# Antibody replacements against ribosomal protein uL29

The binder, an antibody Fv, covers a mostly helical surface of large ribosomal subunit protein uL29 from Gammaproteobacteria, where aromatic and aliphatic side chains lie among charged ones. Every structure and outcome here comes from computed models of the complex, not from measurement.

Target sequence: MLAKEIREKSVKELITLLDETSIEYFKLKMQLTTGQLPTHRQVRESRKNIALIKTIINEKRLADGTE

Starting binder: VH: QVQLVQSGSELKKPGASVRISCKASGYVYDDDLMNWVRQAPGQGLEWMGWILIFVEVSTYAQAFTGRFVFSLDTSVNTAYLQINSLEAGDTAVYYCARYSFDPRYRWEYWGQGTLVTVSS VL: QSALTQPPSASGSPGQSVTISCTGTSSDIGGFNYVSWYQQHPGSAPKLIIYEVSKRPSGVPDRFSGSKSGNTASLTVSGLQAEDEADYYCSSVDTKMRFVFGGGTKLTVL

This is the structural model for those sequences.
Amino acid sequence: MLAKEIREKSVKELITLLDETSIEYFKLKMQLTTGQLPTHRQVRESRKNIALIKTIINEKRLADGTE
Amino acid sequence: QVQLVQSGSELKKPGASVRISCKASGYVYDDDLMNWVRQAPGQGLEWMGWILIFVEVSTYAQAFTGRFVFSLDTSVNTAYLQINSLEAGDTAVYYCARYSFDPRYRWEYWGQGTLVTVSS
Amino acid sequence: QSALTQPPSASGSPGQSVTISCTGTSSDIGGFNYVSWYQQHPGSAPKLIIYEVSKRPSGVPDRFSGSKSGNTASLTVSGLQAEDEADYYCSSVDTKMRFVFGGGTKLTVL
């Protein structure tokens, strides 16, 4: 997922996206661990997307002076 | 070896808040998942939700989507469960249970439990 | 609100085998290889005895074994000993990555 696409979303939308992506990450990790394999690349990309979404949420909150 | 040590028992009045700590020691991995589990007196185990440690994102079971808040302080390897607006029905033992996805430490580790008693 | 069904009790004599069932659906036990079993003695925290359907943590004796078939998981305790008298819980994960517990089984050693 591209940073540009993430930055186009509101903080509220990004919080929802973060929750959904974190559940998908856990699912991928569990399937990999138990031999119901996704690729290791899929797991790594999901982890990267989570980190990026969280970073952009924080950037938007700091820019707005909220919270 | 991973150990989870929880804070001591609490006696609270209805309407108060409580914060339970769960400190991890030994070999821990930031890709771990922390579960919180409730057991009311004489009852079975009830899953409350999990927090994914590396990003601090929480998922709550439907019955726990309000007054219950998971948080972390990764600088001291500690997870927290906060219960707001305590009710008599919150009287229970609360467990933290940490699961690591690392194959060397993959099995689940449980804290000793924290008894919270809510009485008038 | 337990999604997994266990018998409320089970019993056996010392040295015998006892099997405890845990029945769910295709969306949890049937869909994932992520069944855990816990042993809980009175006043103690639950102790993990089986994970990922059939695996034992270090220090759990091999007389504890786990399996599943379709939507039903089983814990078998062979060579039953007095200290095996405890409550036993199963758990799984569902399609929304929520954990679900069984209602528990009280195992009595006669």

Numbering runs sequentially along each chain. Binder residues are marked heavy-chain or light-chain, and unmarked residues belong to the target. Each variant is made from, and compared with, the incumbent, the best design so far.

## Heavy-chain D31S/F54Y/F101Y

Is heavy-chain D31S/F54Y/F101Y expected to keep, gain or lose binding?

It is likely to lose a great deal. In the incumbent, heavy-chain D31 hydrogen-bonds to Y25 and forms salt bridges with K29 and R47. Heavy-chain F54 rests against Y25, R47 and I50, and heavy-chain F101 against F26 and K29. The variant removes a charge and adds hydroxyls to both rings, but its pose is too uncertain to show which matters.

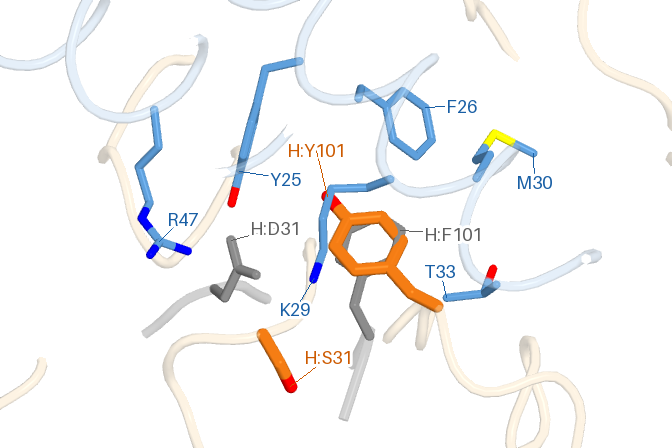
Heavy-chain F101Y/D31S near Y25, F26, K29 and R47, with old side chains gray, new ones orange and target residues blue. The close-ups each come from a single predicted structure, whose polar contacts are dashed; some don't hold up in repeat predictions, and the text doesn't count them.

## Heavy-chain W50Y/L52V/V55H

Does heavy-chain W50Y/L52V/V55H favour or disfavour predicted binding?

It disfavours it. Heavy-chain Y50 keeps F26 but loses I23, and the shorter heavy-chain V52 no longer reaches Y25. Heavy-chain H55 adds a hydrogen bond to S22, which apparently cannot make up for the thinner hydrophobic packing.

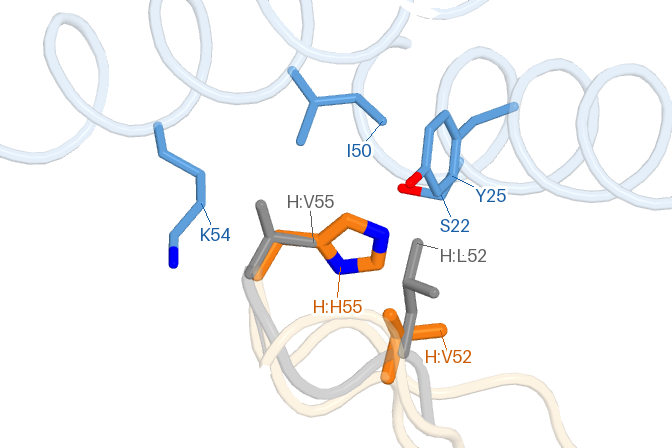
Heavy-chain V55H/L52V with S22, Y25, I50 and K54.

## Heavy-chain D31K and light-chain G31H/Y34I

Does heavy-chain D31K with light-chain G31H/Y34I improve binding, or is it a liability?

It is a predicted liability. Heavy-chain K31 puts a positive charge where aspartate paired with K29 and R47, a plausible cause. Light-chain H31 also gives up a backbone hydrogen bond to Q36, while light-chain I34 keeps M30 and adds T34.

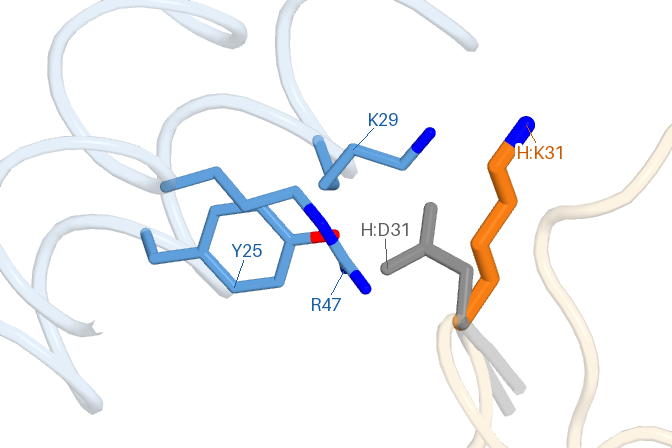
Heavy-chain D31K with Y25, K29 and R47.

## Light-chain N33D

Is modelled binding preserved, improved or reduced following light-chain N33D?

Preserved, and the incumbent stays. The asparagine lies against Q36 with a backbone hydrogen bond, whereas the aspartate only grazes T34. That link to the target's loop seems dispensable, though a new contact between heavy-chain F101 and M30 may compensate.

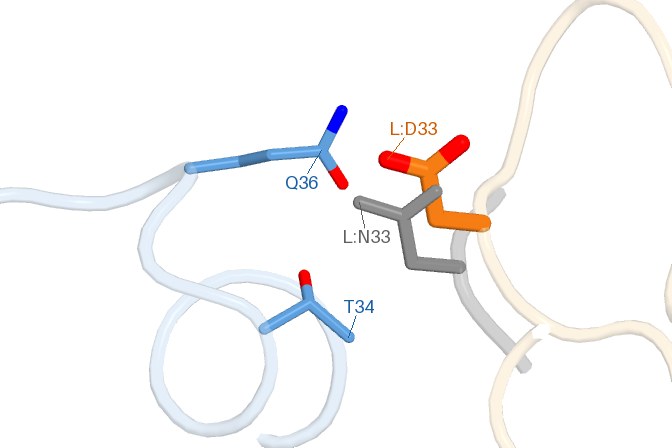
Light-chain N33D with T34 and Q36.

## Heavy-chain L33A/F54Y/F101W

How does heavy-chain L33A/F54Y/F101W stack up against the incumbent?

Behind it on predicted binding. Heavy-chain A33 and W101 both lose F26, and heavy-chain Y54 keeps R47 but lets go of Y25 and I50. Weaker cover of the target's aromatic rings probably explains the decline.

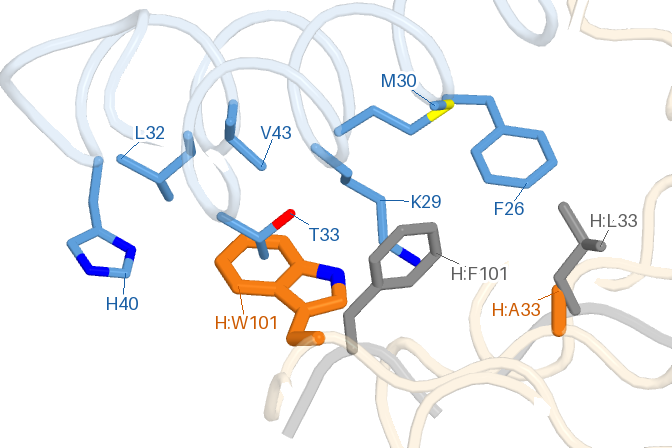
Heavy-chain F101W/L33A with F26, K29, M30 and T33.

## Heavy-chain M34F/S58T and light-chain M97F

Should heavy-chain M34F/S58T with light-chain M97F keep, gain or lose binding?

It is expected to lose binding. Neither heavy-chain position has much contact with the target. Flexible light-chain M97 spans I23, F26, K27 and M30, while the rigid phenylalanine trades I23 and K27 for Q31. The pose shifts and heavy-chain V57 loses L18, so the ring may fit poorly.

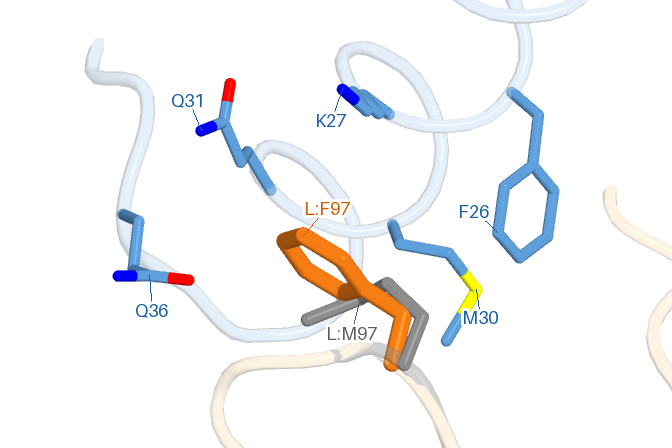
Light-chain M97F with F26, K27, M30 and Q31, the old binder laid onto the new pose.

## Heavy-chain L33F

Does heavy-chain L33F favour or disfavour binding?

It favours predicted binding, and the variant becomes the incumbent. Leucine meets only F26, but phenylalanine reaches Y25 too, and heavy-chain F101 gains M30. The broader ring probably suits these neighbouring aromatics. The gain comes even though heavy-chain D30 loses its salt bridge to R47 and heavy-chain D31 its bonds to Y25 and K29.

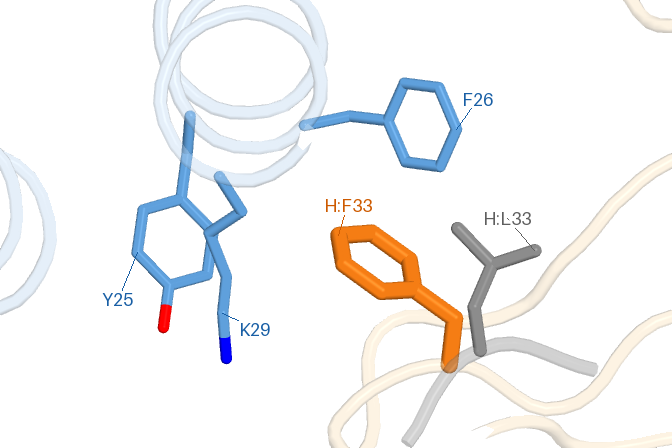
Heavy-chain L33F with Y25, F26 and K29.

## Heavy-chain V57W

Is heavy-chain V57W an improvement or a liability?

Neither: it is predicted to be neutral, and the incumbent stays. Tryptophan extends valine's contact with L18 to I15 and D19, hydrogen-bonding to the latter. Heavy-chain W50 meanwhile loses I23, which may cancel the benefit.

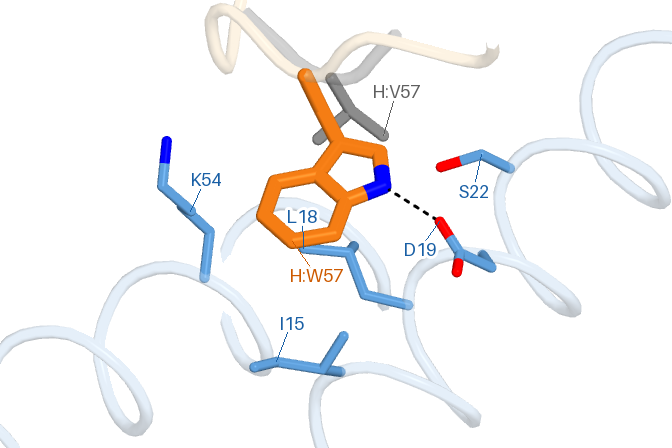
Heavy-chain V57W with I15, L18 and D19.

## Heavy-chain F33I/L52A/V57D/F101I

Is binding preserved, improved or reduced following heavy-chain F33I/L52A/V57D/F101I?

Greatly reduced in the prediction, with a shifted pose. Heavy-chain I33 loses Y25, heavy-chain A52 trades S22, Y25 and I50 for F26, and heavy-chain I101 loses K29 and M30. Heavy-chain D57 sits near the like charge of D19. Smaller side chains and repulsion probably both contribute.

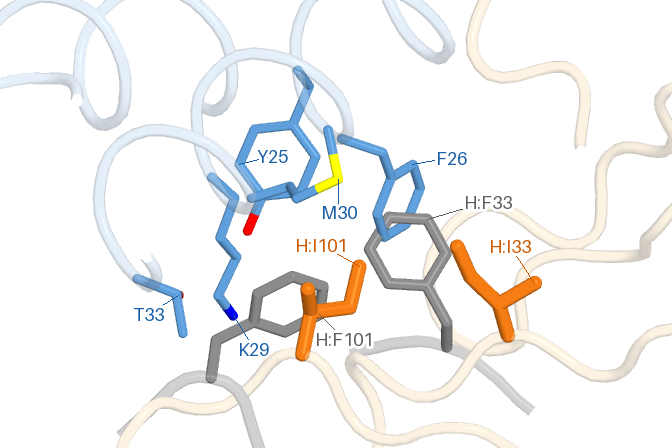
Heavy-chain F101I/F33I with Y25, F26, K29 and M30.

## Heavy-chain D32Y/F33V and light-chain F32Y

Where does heavy-chain D32Y/F33V with light-chain F32Y stand against the incumbent?

Far behind on modelled binding. In the incumbent, heavy-chain D32 bonds to Y25, K29 and R47. Tyrosine loses these contacts, though heavy-chain D31 takes them over. Nothing makes up for heavy-chain V33 losing Y25 and F26, which makes it a likely contributor. Light-chain Y32 slips off M30 and merely brushes K27.

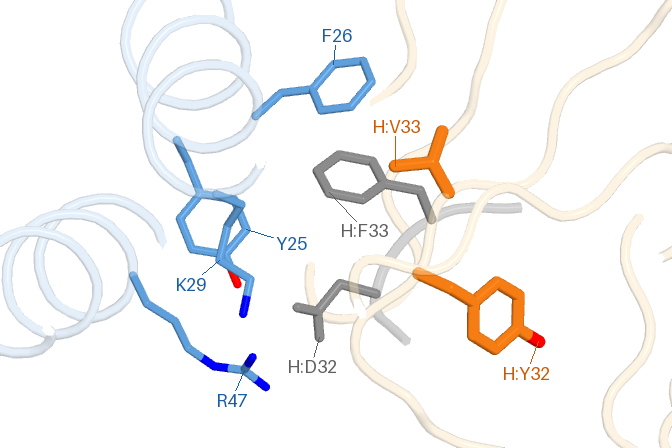
Heavy-chain F33V/D32Y with Y25, F26, K29 and R47.

## Heavy-chain F33Y/F54G and light-chain Y34F/F99H

Is heavy-chain F33Y/F54G with light-chain Y34F/F99H expected to keep, gain or lose binding?

It is likely to lose binding. Heavy-chain Y33 retains Y25 and F26, and light-chain F34 keeps M30 while swapping T34 for F26. The likelier costs are heavy-chain G54, with no side chain to cover Y25, R47 and I50, and the more polar light-chain H99, which hardly reaches F26.

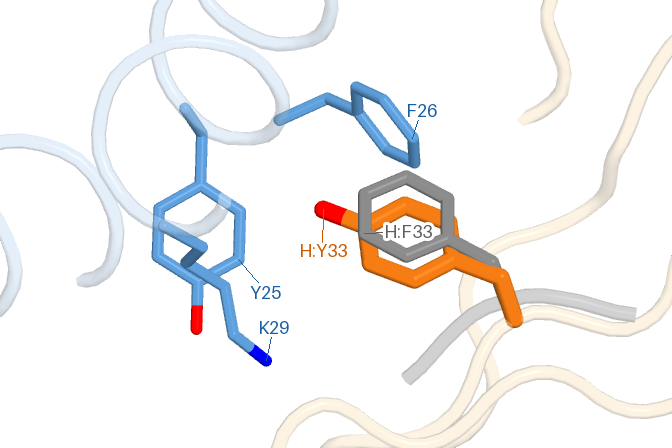
Heavy-chain F33Y with Y25, F26 and K29.

## Heavy-chain V57W/T59I/D102S

Does heavy-chain V57W/T59I/D102S favour or disfavour binding?

The prediction favours it, and it becomes the incumbent. Heavy-chain W57 covers I15, L18 and K54 and hydrogen-bonds to D19. Heavy-chain I59 settles against D19 and I23, where the more polar threonine only skims I23. Heavy-chain position 102 has no steady contact either way. Since the tryptophan alone is neutral, the gain appears to need at least one companion, most plausibly the isoleucine.

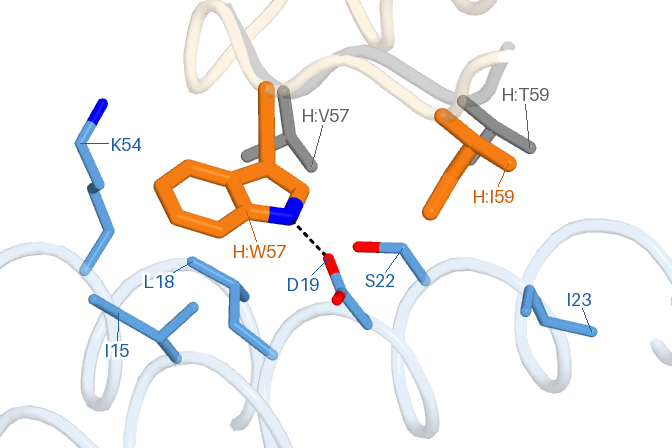
Heavy-chain V57W/T59I with I15, L18, D19, I23 and K54.

## Heavy-chain Y105L/R106G/W107L and light-chain F32Y

Does heavy-chain Y105L/R106G/W107L with light-chain F32Y improve binding, or is it a liability?

It improves predicted binding and becomes the incumbent. Heavy-chain L105 meets M30 and T33, where tyrosine has no stable contact. Heavy-chain G106 gives up the arginine's hold on T33, but heavy-chain F101 gains a backbone hydrogen bond there, and heavy-chain Y99 gains F26. Heavy-chain position 107 stays off the target, and light-chain Y32 loses M30. The CDR-H3 loop may seat better, though no replacement can be credited alone.

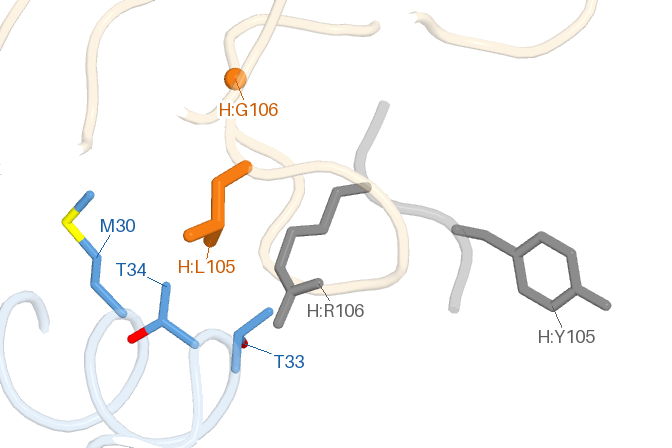
Heavy-chain Y105L/R106G with M30, T33 and T34, the old binder laid onto the new pose.

## Heavy-chain D32P/W50Y/F54I and light-chain Y34R

Is binding preserved, improved or reduced following heavy-chain D32P/W50Y/F54I with light-chain Y34R?

Sharply reduced in the model, which finds no reliable pose. In the incumbent, heavy-chain D32 pairs with K29, heavy-chain W50 touches S22, and heavy-chain F54 covers Y25, R47 and I50. Light-chain Y34 meets M30, T34 and Q36. Removing an acid and three aromatic side chains together leaves the cause unresolved.

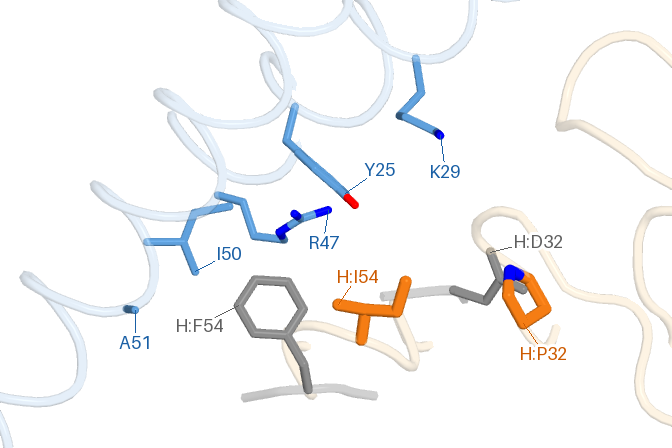
Heavy-chain F54I/D32P with Y25, K29, R47 and I50.

## Heavy-chain D31Q

How does heavy-chain D31Q compare with the incumbent?

Roughly level in predicted binding, so it is not carried forward. Neither side chain holds a steady target contact. With heavy-chain D32 pairing with K29 in the incumbent, this neighbouring charge seems unnecessary.

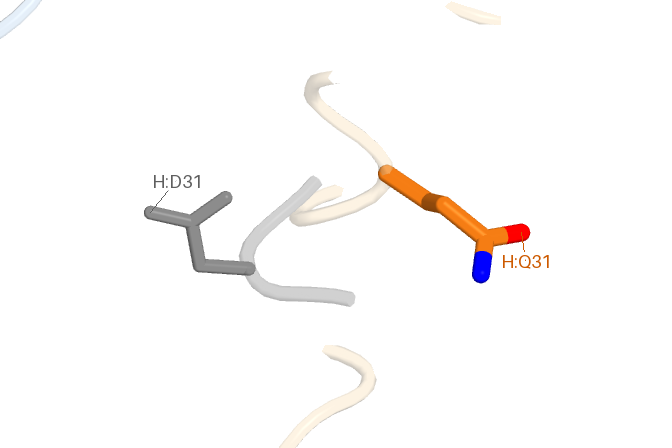
Heavy-chain D31Q, with the old binder laid onto the new pose and no target residue close enough to draw.

## Heavy-chain W50H/F54P/Y99R/L105I

Will heavy-chain W50H/F54P/Y99R/L105I keep, gain or lose binding?

It is expected to lose heavily, and no dependable pose emerges. The replacements disturb heavy-chain W50 on S22, heavy-chain F54 on Y25, R47 and I50, heavy-chain Y99 on F26, and heavy-chain L105 on M30 and T33. Proline may distort its loop and arginine may suit F26 poorly, but no contacts are available to confirm either.

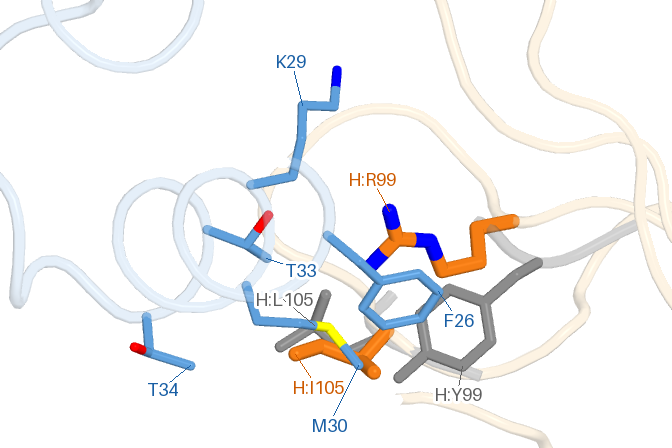
Heavy-chain L105I/Y99R with F26, K29, M30 and T33.

## The resulting design

The best design carries heavy-chain L33F/V57W/T59I/D102S/Y105L/R106G/W107L and light-chain F32Y. Its modelled interface is confident, and it is predicted to bind far better than the start.

Its sequence: VH: QVQLVQSGSELKKPGASVRISCKASGYVYDDDFMNWVRQAPGQGLEWMGWILIFVEWSIYAQAFTGRFVFSLDTSVNTAYLQINSLEAGDTAVYYCARYSFSPRLGLEYWGQGTLVTVSS VL: QSALTQPPSASGSPGQSVTISCTGTSSDIGGYNYVSWYQQHPGSAPKLIIYEVSKRPSGVPDRFSGSKSGNTASLTVSGLQAEDEADYYCSSVDTKMRFVFGGGTKLTVL

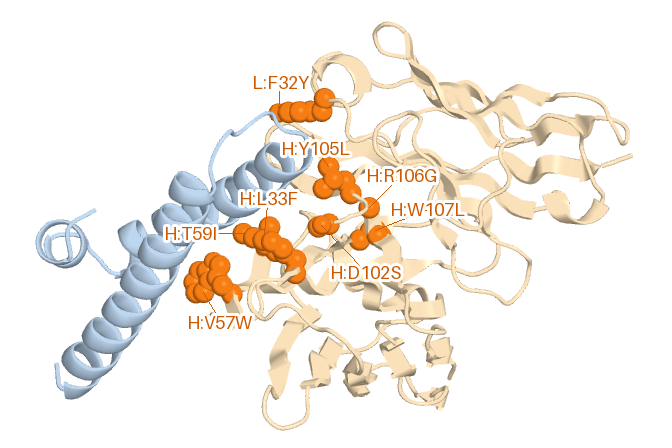
The whole final complex, with the target pale blue, the binder pale orange and side chains that differ from the start as orange spheres.

## What this target wants from a binder

The predictions favour broad hydrophobic cover of Y25, F26 and M30. Phenylalanine at heavy-chain 33, spanning Y25 and F26, is the one gain traced to a single replacement. Heavy-chain Y99 and F101 and light-chain Y34, V93, M97 and F99 complete this cover, while heavy-chain L52, F54 and V55 carry the I50 side.

Toward the edges, the models favour heavy-chain W57 on I15 and L18 alongside heavy-chain I59 on I23, and heavy-chain L105 on M30 and T33 next to a glycine. Each benefit appears only in combination. An acid at heavy-chain 32 complements K29, while heavy-chain 31 in the final design tolerates glutamine.

The predictions argue against small side chains at heavy-chain 33 and 52, a positive charge near K29 and R47, and an acid beside D19. Every variant that replaces heavy-chain W50, F54 or F101, or light-chain Y34, fares worse. Although other replacements always accompany those changes, keeping these aromatics is the choice the predictions favour.